The target is a holin from an unclassified Caudoviricetes phage: MNQSDIWVMIAQTALNYIFVSVITSGSQKATVTDLKTDLRTTKEDIMSELKDSRESLLKDSEAATMAVIDVLKAEIKAGEKPND

The starting design is a 94-residue minibinder: NKEEKEKVEVRFETLEELLEDIDKEEEFSPELKKKIKRFLNEQILIAFLNFYKILKKRGLDKLAEFAINKLVKFFSKRDPEFAKKAKELKKELE

Folding the sequences together gives this model.
Amino acid sequence: MNQSDIWVMIAQTALNYIFVSVITSGSQKATVTDLKTDLRTTKEDIMSELKDSRESLLKDSEAATMAVIDVLKAEIKAGEKPND
Amino acid sequence: NKEEKEKVEVRFETLEELLEDIDKEEEFSPELKKKIKRFLNEQILIAFLNFYKILKKRGLDKLAEFAINKLVKFFSKRDPEFAKKAKELKKELE
Repeated sequence: MNQSDIWVMIAQTALNYIFVSVITSGSQKATVTDLKTDLRTTKEDIMSELKDSRESLLKDSEAATMAVIDVLKAEIKAGEKPND
Repeated sequence: NKEEKEKVEVRFETLEELLEDIDKEEEFSPELKKKIKRFLNEQILIAFLNFYKILKKRGLDKLAEFAINKLVKFFSKRDPEFAKKAKELKKELE
């Protein structure tokens, strides 16, 4: 895995954490204030990573992105209908 | 409910702050800022779809609808190309 792929995975992981942090932790007790604090820290970490990695994040990712989006759309639609 | 919708809003507020921080960063050239923001917009779509999938799997259809409407609004303020993508996603997933 080259350096560009590592930074892409880090950015993807951090952004995914912004959306699913409470859900993945399994805690429903987190308040809005707790979430704000956690997400601010995550945002600051993303900025630090971007400053450290700037050129290595610039590889073209569009085709890979569209493929992932297509897979996720299909998974969402399959989950709406019972399958055998 | 109201608290869960507010948590969705906080997620988008955090993303708005991130994109604003990128615009303010003096170490990034204008060309680099543009490339970083496009990359992040792509990753935001992916991360959002993961979130949407989890909400739908948990039967939280109203919250999922609220969230995708917020995504459309988020991109409509910032990037017309990605606003179009978000609207298409909303139509396809309804």

The site is mostly helical. Binder helix 1 runs along the target from Val32 to Met47, and the following loop meets target Lys51 and Arg54. Binder helix 2 reaches target residues 57 to 80, with some help from helix 4. Helices 1 and 2 also share a hydrophobic patch around target Phe19. The structures are computed rather than measured, and so is every effect on binding, which reflects how a prediction rates the interface.

Trial 1 makes E13R and E25K. Binder Glu13 only grazes target Lys36, while Glu25 forms a salt bridge with target Lys51. For binding, the pair is predicted to be very harmful. The variant cannot be placed reliably on the target. Both mutations put a positive charge near a lysine, so repulsion is plausible, though their effects cannot be separated.

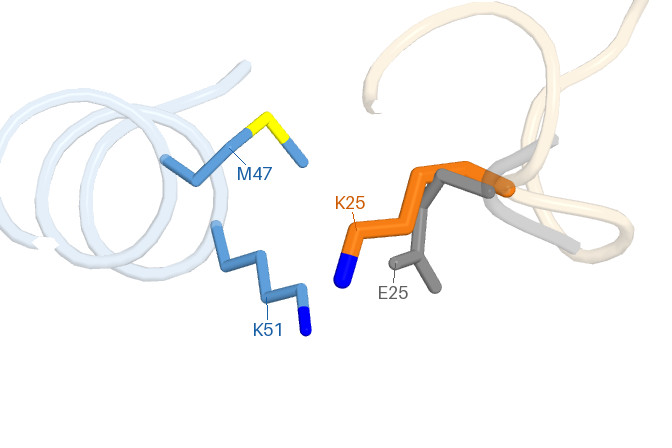
E25K overlaid on the earlier pose near target Met47 and Lys51, with the old side chain gray, the new one orange and target residues blue. Each close-up shows one of several predicted models, with close polar atoms joined by dashes; the text follows the consensus of the predictions, so the two can differ.

Trial 2 is Y52H, at a helix 2 tyrosine resting on target Ile76. When introduced into this binder, it has essentially no effect on predicted binding. Histidine keeps only a faint contact with that isoleucine, which suggests the fuller contact contributes little.

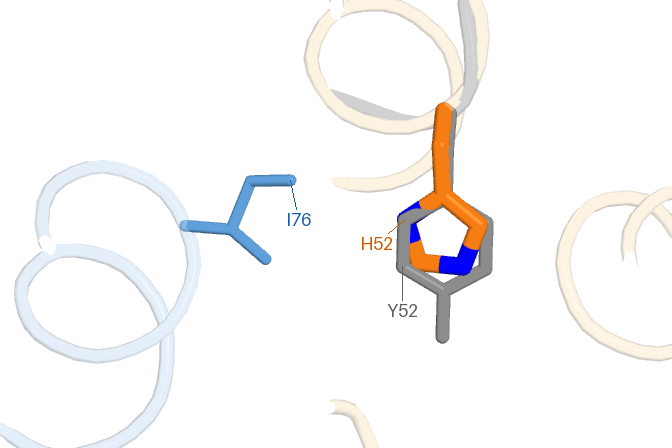
Y52H beside target Ile76.

Trial 3 is E42I. Binder Glu42, in helix 2, hydrogen bonds to target Ser61 and touches Thr65. The computed result is about unaltered binding. Isoleucine lies against target Glu62, Thr65 and Met66, so added packing may simply offset the lost hydrogen bond.

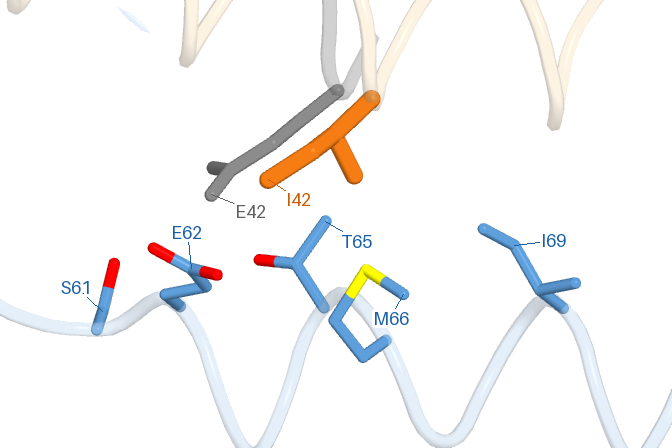
E42I with target Ser61, Glu62, Thr65, Met66 and Ile69.

Trial 4, E27D, shortens a loop glutamate that pairs with target Arg54. Introduced into the running best, it produces no net change in predicted binding. Aspartate hardly reaches the arginine, and binder Phe28 loses touch with it too, so this salt bridge seems dispensable here. The starting design remains the running best.

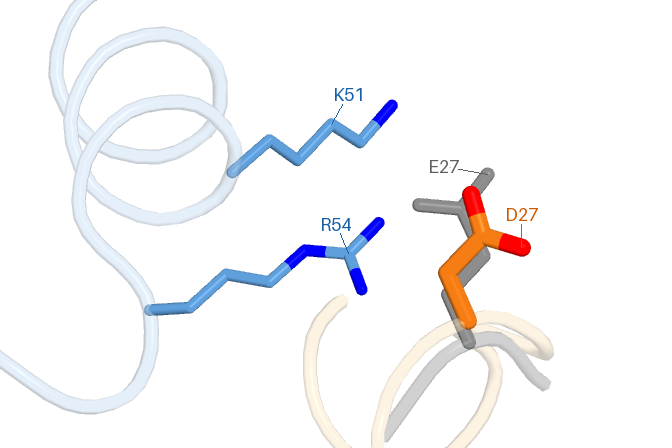
E27D near target Lys51 and Arg54.

Trial 5 combines T14V, K35Q and E92A. Binder Thr14 sits against target Leu39 and Lys43, binder Lys35 touches target Leu58, and binder Glu92 pairs with target Lys73. For predicted binding, the set is beneficial, and it becomes the running best. Valine keeps the threonine's contacts and adds target Arg40, while the other new residues have no lasting partners. Nearby, binder Glu13 gains a salt bridge to target Lys36, and Glu17 to target Arg40 and Lys43. Helix 1 may be seating better, but no single mutation can be credited.

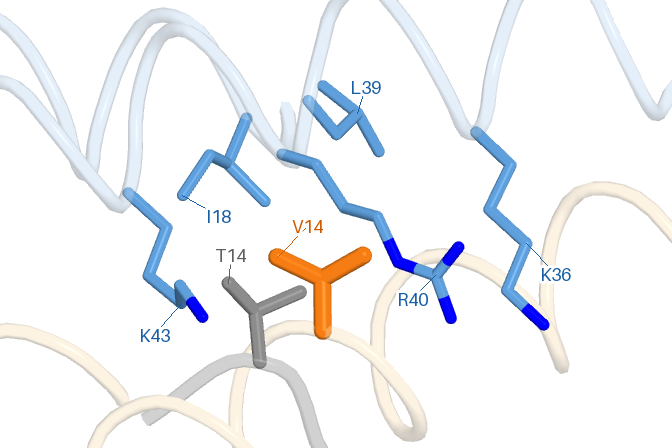
T14V among target Ile18, Lys36, Leu39, Arg40 and Lys43.

Trial 6 makes E17I, I22L and E27D. Binder Glu17 holds those new bridges, Ile22 touches target Leu50, and Glu27 pairs with target Arg54. In this binder, the mutations are predicted to impair binding. Ile17 merely leans on target Lys43, Leu22 skims target Met47, and Asp27 keeps its bridge. Removing an acid from between basic residues is a likely cost, and looser packing at position 22 may add to it.

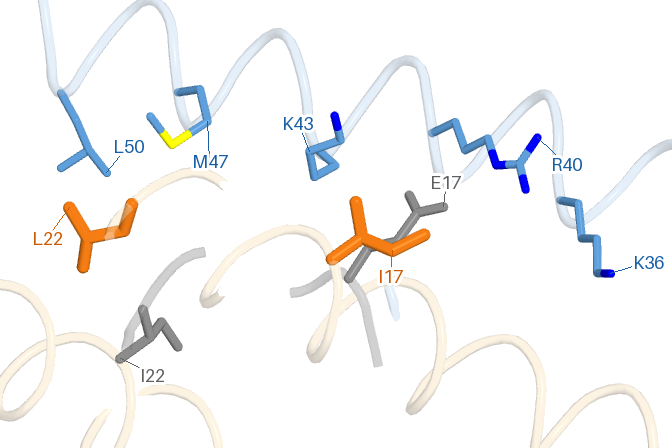
E17I and I22L with target Arg40, Lys43, Met47 and Leu50.

Trial 7 pairs L18P with N50I. Binder Leu18 nestles against target Lys43, Ile46 and Met47, while Asn50 lightly brushes target Asn16 and Val20. Computed binding is far weaker, and no dependable complex emerges. Proline is the natural suspect, since it lacks the backbone NH that helix 1 needs for hydrogen bonding, but N50I could contribute.

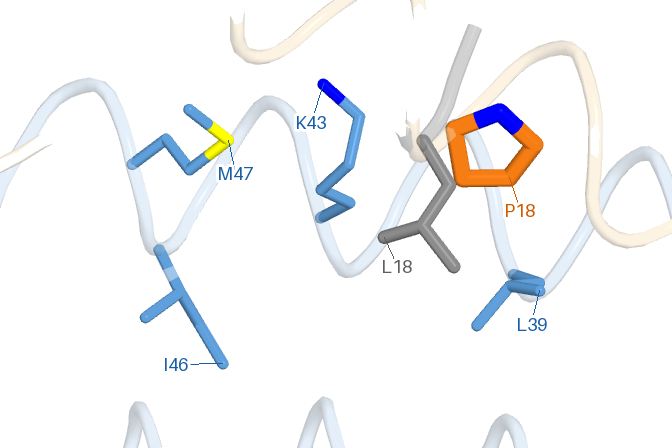
L18P facing target Leu39, Lys43, Ile46 and Met47.

Trial 8 makes R11A, F28L and F39R. Binder Arg11 hydrogen bonds to the backbone of target Ile18 and lies along Ile18, Phe19 and Leu39. Binder Phe28 touches target Leu50 and Arg54, and binder Phe39 covers target Trp7, Val8 and Ala11. Introduced into the running best, these produce a large predicted loss. The new contacts are too uncertain to read, though pushing a charge into the nonpolar patch at binder position 39 is probably costly.

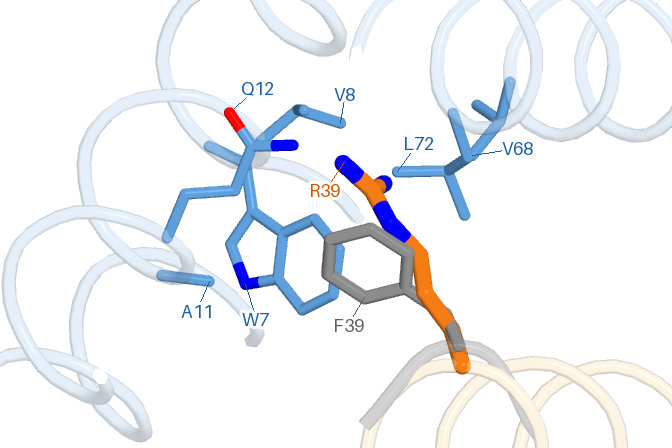
F39R overlaid on the earlier pose near target Trp7, Val8 and Ala11.

Trial 9 brings E6S, V10Q and I54L, at residues touching target Val32, Lys36 and Val20 respectively. For binding, the combination is modelled as very harmful. The binder finds no trustworthy placement, and the modest original contacts do not explain so large a drop.

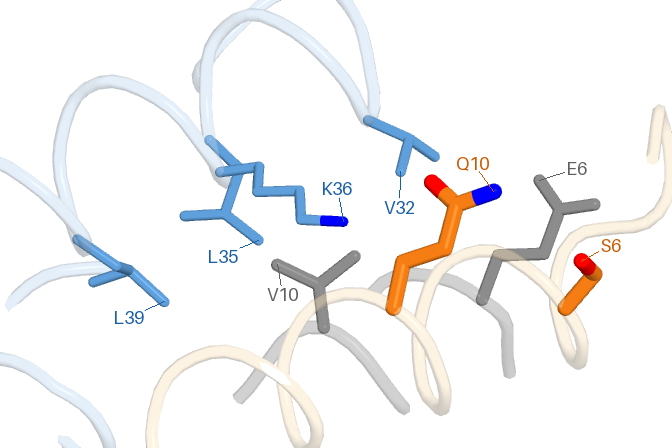
V10Q and E6S overlaid on the earlier pose near target Val32, Leu35, Lys36 and Leu39.

Trial 10 makes E3D, L18I and L32A. Binder Glu3 skims target residues 30 to 32, Leu18 sits on target Lys43, Ile46 and Met47, and binder Leu32 leans on target Arg54. Together they impair predicted binding. Asp3 stays peripheral, the new isoleucine reaches only target Lys43, and Ala32 meets target Glu55. Binder Val14 also loses contacts, so a side chain branching close to the backbone at position 18 may unsettle helix 1.

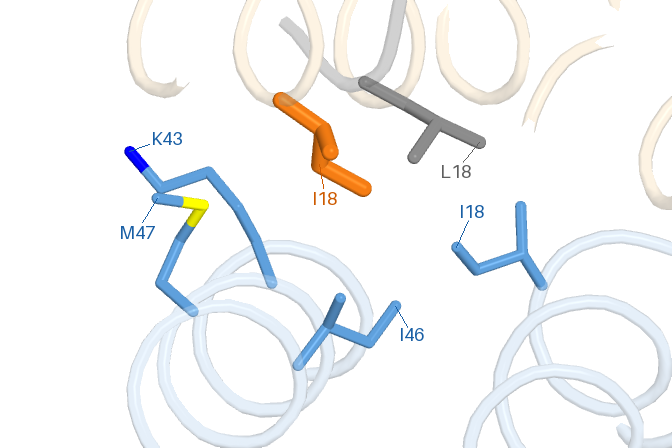
L18I with target Ile18, Lys43, Ile46 and Met47.

Trial 11 combines Q35K, I44V and F48Y. Binder Gln35 has no regular partner, while Ile44 and Phe48 both touch target Phe19, the former also reaching target Leu15. The computed result is weaker binding. Lys35 stays unengaged, Val44 keeps only target Phe19, and Tyr48 moves to target Ile23. Binder Phe12 also lets go of target Phe19, so a looser enclosure of that ring is a likely cause.

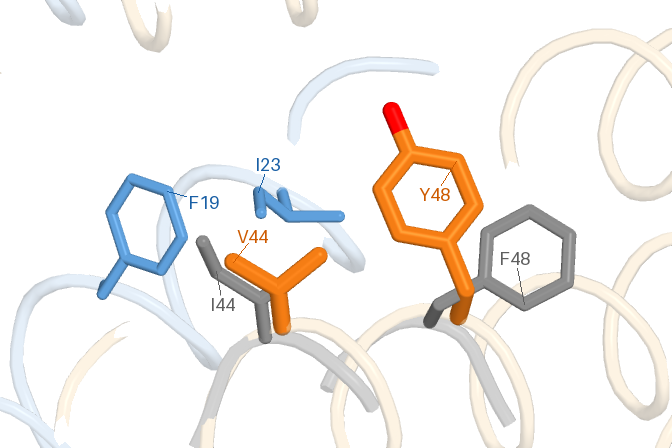
I44V and F48Y near target Phe19 and Ile23, with the old binder overlaid on the new pose.

Trial 12 makes E4L and R11T. Binder Glu4 has no consistent contact, while Arg11 bonds to the target Ile18 backbone and touches Ile18, Phe19 and Leu39. Introduced into the running best, the pair produces a predicted gain and is carried forward. Leu4 just reaches target Val22, and Thr11 still touches target Ile18 and Phe19. Binder Lys7 and Val8 now meet target Val22, and the lysine hydrogen bonds to target Ser25. A smaller residue at 11 may let this end of helix 1 settle closer, though neither mutation is tested alone.

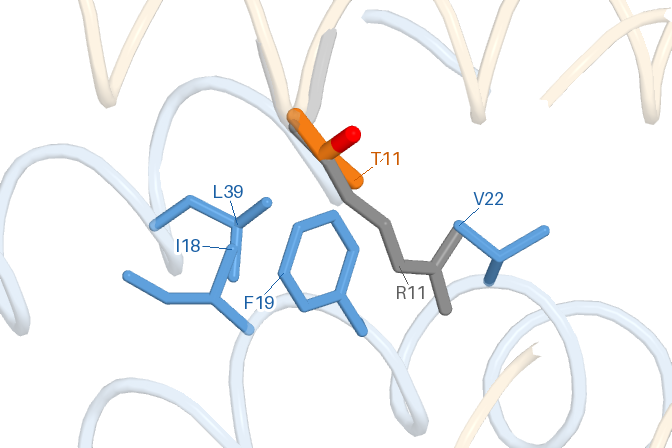
R11T near target Ile18, Phe19, Val22 and Leu39, with the old binder overlaid on the new pose.

Trial 13 is F48I, replacing a helix 2 ring that lies against target Phe19. For predicted binding, it is very harmful. Isoleucine still touches that residue, but binder Val8 loses target Val22, binder Arg38 its bridge to target Glu62, and binder Glu42 its bond to target Ser61. The flat ring probably helps align the wider interface in a way that hydrophobicity alone cannot.

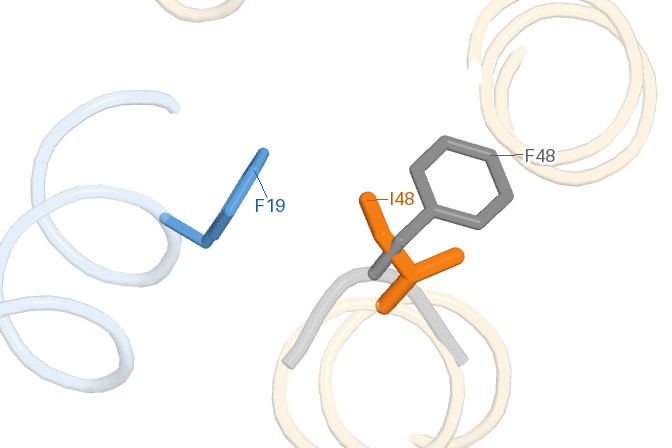
F48I beside target Phe19.

Trial 14 makes F12L, E27M and F51L. Binder Phe12 touches target Phe19, Glu27 now only brushes target Lys51 and Arg54, and binder Phe51 spans target Phe19, Val22 and Ile23. In this binder, they severely impair modelled binding. The pose shifts, leaving Leu12 without a partner, Met27 against target Arg54 and Leu51 scarcely reaching target Ile23. The leucines seem too small to fill the space around target Phe19.

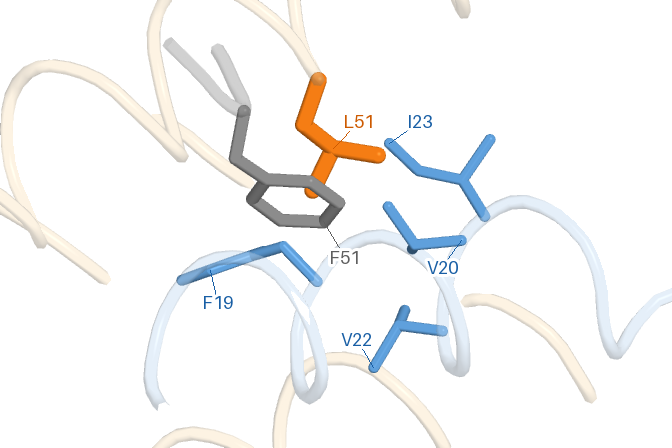
F51L with target Phe19, Val20, Val22 and Ile23.

Trial 15 is L89I, at a helix 4 leucine touching target Lys73. Computed binding is about the same, so the mutation is not kept. Isoleucine retains that contact and adds target Ile69, but extra packing at this edge apparently counts for little.

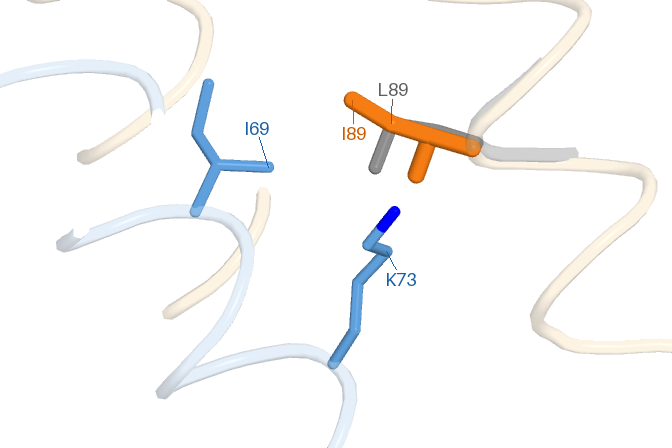
L89I beside target Ile69 and Lys73.

Trial 16 pairs V8I with L18T. Binder Val8 touches target Val22, and binder Leu18 touches target Lys43, Ile46 and Met47. Introduced into the running best, they produce a large loss in expected binding. Ile8 keeps its partner, whereas Thr18 retains only target Lys43, which binder Val14 and Glu17 both release. This echoes L18I and suggests leucine's reach matters, although position 18 is never changed alone.

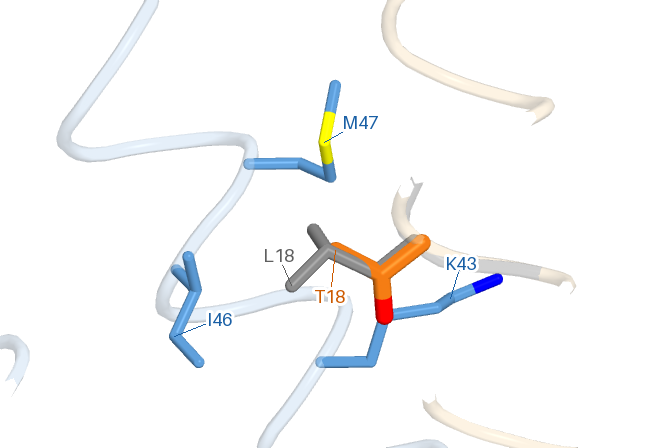
L18T facing target Lys43, Ile46 and Met47.

Trial 17 makes K7W, F12L and F51I. Binder Lys7 touches target Val22, Val32 and Leu35 and hydrogen bonds to target Ser25 and the Ala30 backbone, while both phenylalanines flank target Phe19. For binding, the set is predicted to be very harmful, and no reliable arrangement results. Tryptophan is unlikely to reproduce lysine's bonds, and the aromatic cluster is again thinned.

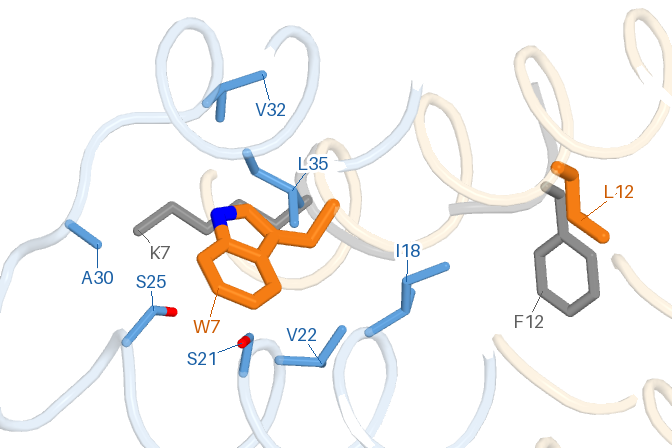
K7W and F12L with target Ile18, Val22, Ser25, Ala30, Val32 and Leu35.

Trial 18 is E42A. Binder Glu42 bonds to target Ser61 and touches Thr65, and it lies near the like charge of target Asp60. When introduced into this binder, alanine improves predicted binding, giving a new running best. It rests on target Val68, while binder Gln35 takes over target Ser61, and binder Leu32 and Ile36 gain target Leu58 and Leu57 respectively. Some contacts elsewhere are lost. Relief of repulsion may help, but isoleucine also removes the charge and is neutral in the starting design, so small size or the changed background probably matters too.

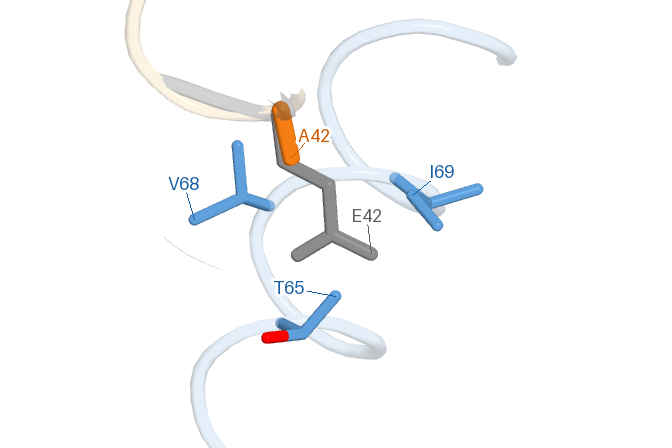
E42A near target Thr65, Val68 and Ile69, with the old binder overlaid on the new pose.

Trial 19 makes L32E and L45I. Binder Leu32 lies against target Arg54, Leu57 and Leu58, and binder Leu45 against target Leu72. The computed result is weaker binding. Ile45 keeps its contact. Glu32 gives up target Leu57 and pairs with Arg54, while binder Glu27 loses its own bridge to that arginine. The design seems to trade one salt bridge for another while sacrificing hydrophobic packing.

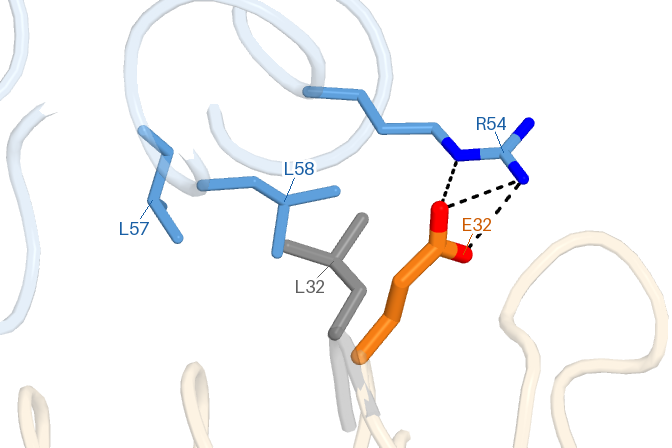
L32E with target Arg54, Leu57 and Leu58.

The overall best comes from trial 18. It carries E4L, R11T, T14V, K35Q, E42A and E92A, has a confidently modelled interface, and is predicted to bind far better than the start.

Its sequence is: NKELKEKVEVTFEVLEELLEDIDKEEEFSPELKKQIKRFLNAQILIAFLNFYKILKKRGLDKLAEFAINKLVKFFSKRDPEFAKKAKELKKALE

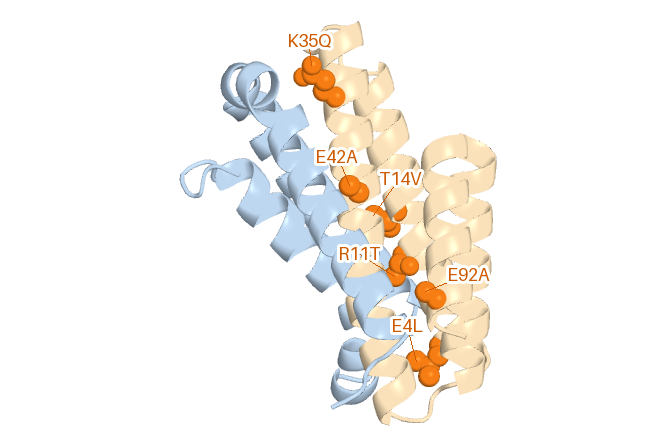
The final complex, with the target pale blue, the binder pale orange and side chains that differ from the start as orange spheres.

Against this target, the predictions favor an aromatic enclosure of target Phe19, built from binder Phe12, Phe48 and Phe51 with Ile44 alongside. Phe48 has the cleanest evidence, since the others change only in combinations. On binder helix 1, they favor Lys7 for hydrogen bonding, compact residues at 11 and 14, and leucine at 18. Acids at binder positions 13, 17 and 25 complement target Lys36, Arg40, Lys43 and Lys51. On binder helix 2, they favor hydrophobic Leu32 and Phe39 and a small, uncharged residue at 42. Binder positions 27, 52 and 89 tolerate the mild swaps tried singly.

The changes to avoid, going by these predictions, are aliphatic replacements for the rings around target Phe19, positive charges facing the target's basic stretch, proline or beta-branched residues at binder position 18, and charges at binder positions 32 and 39.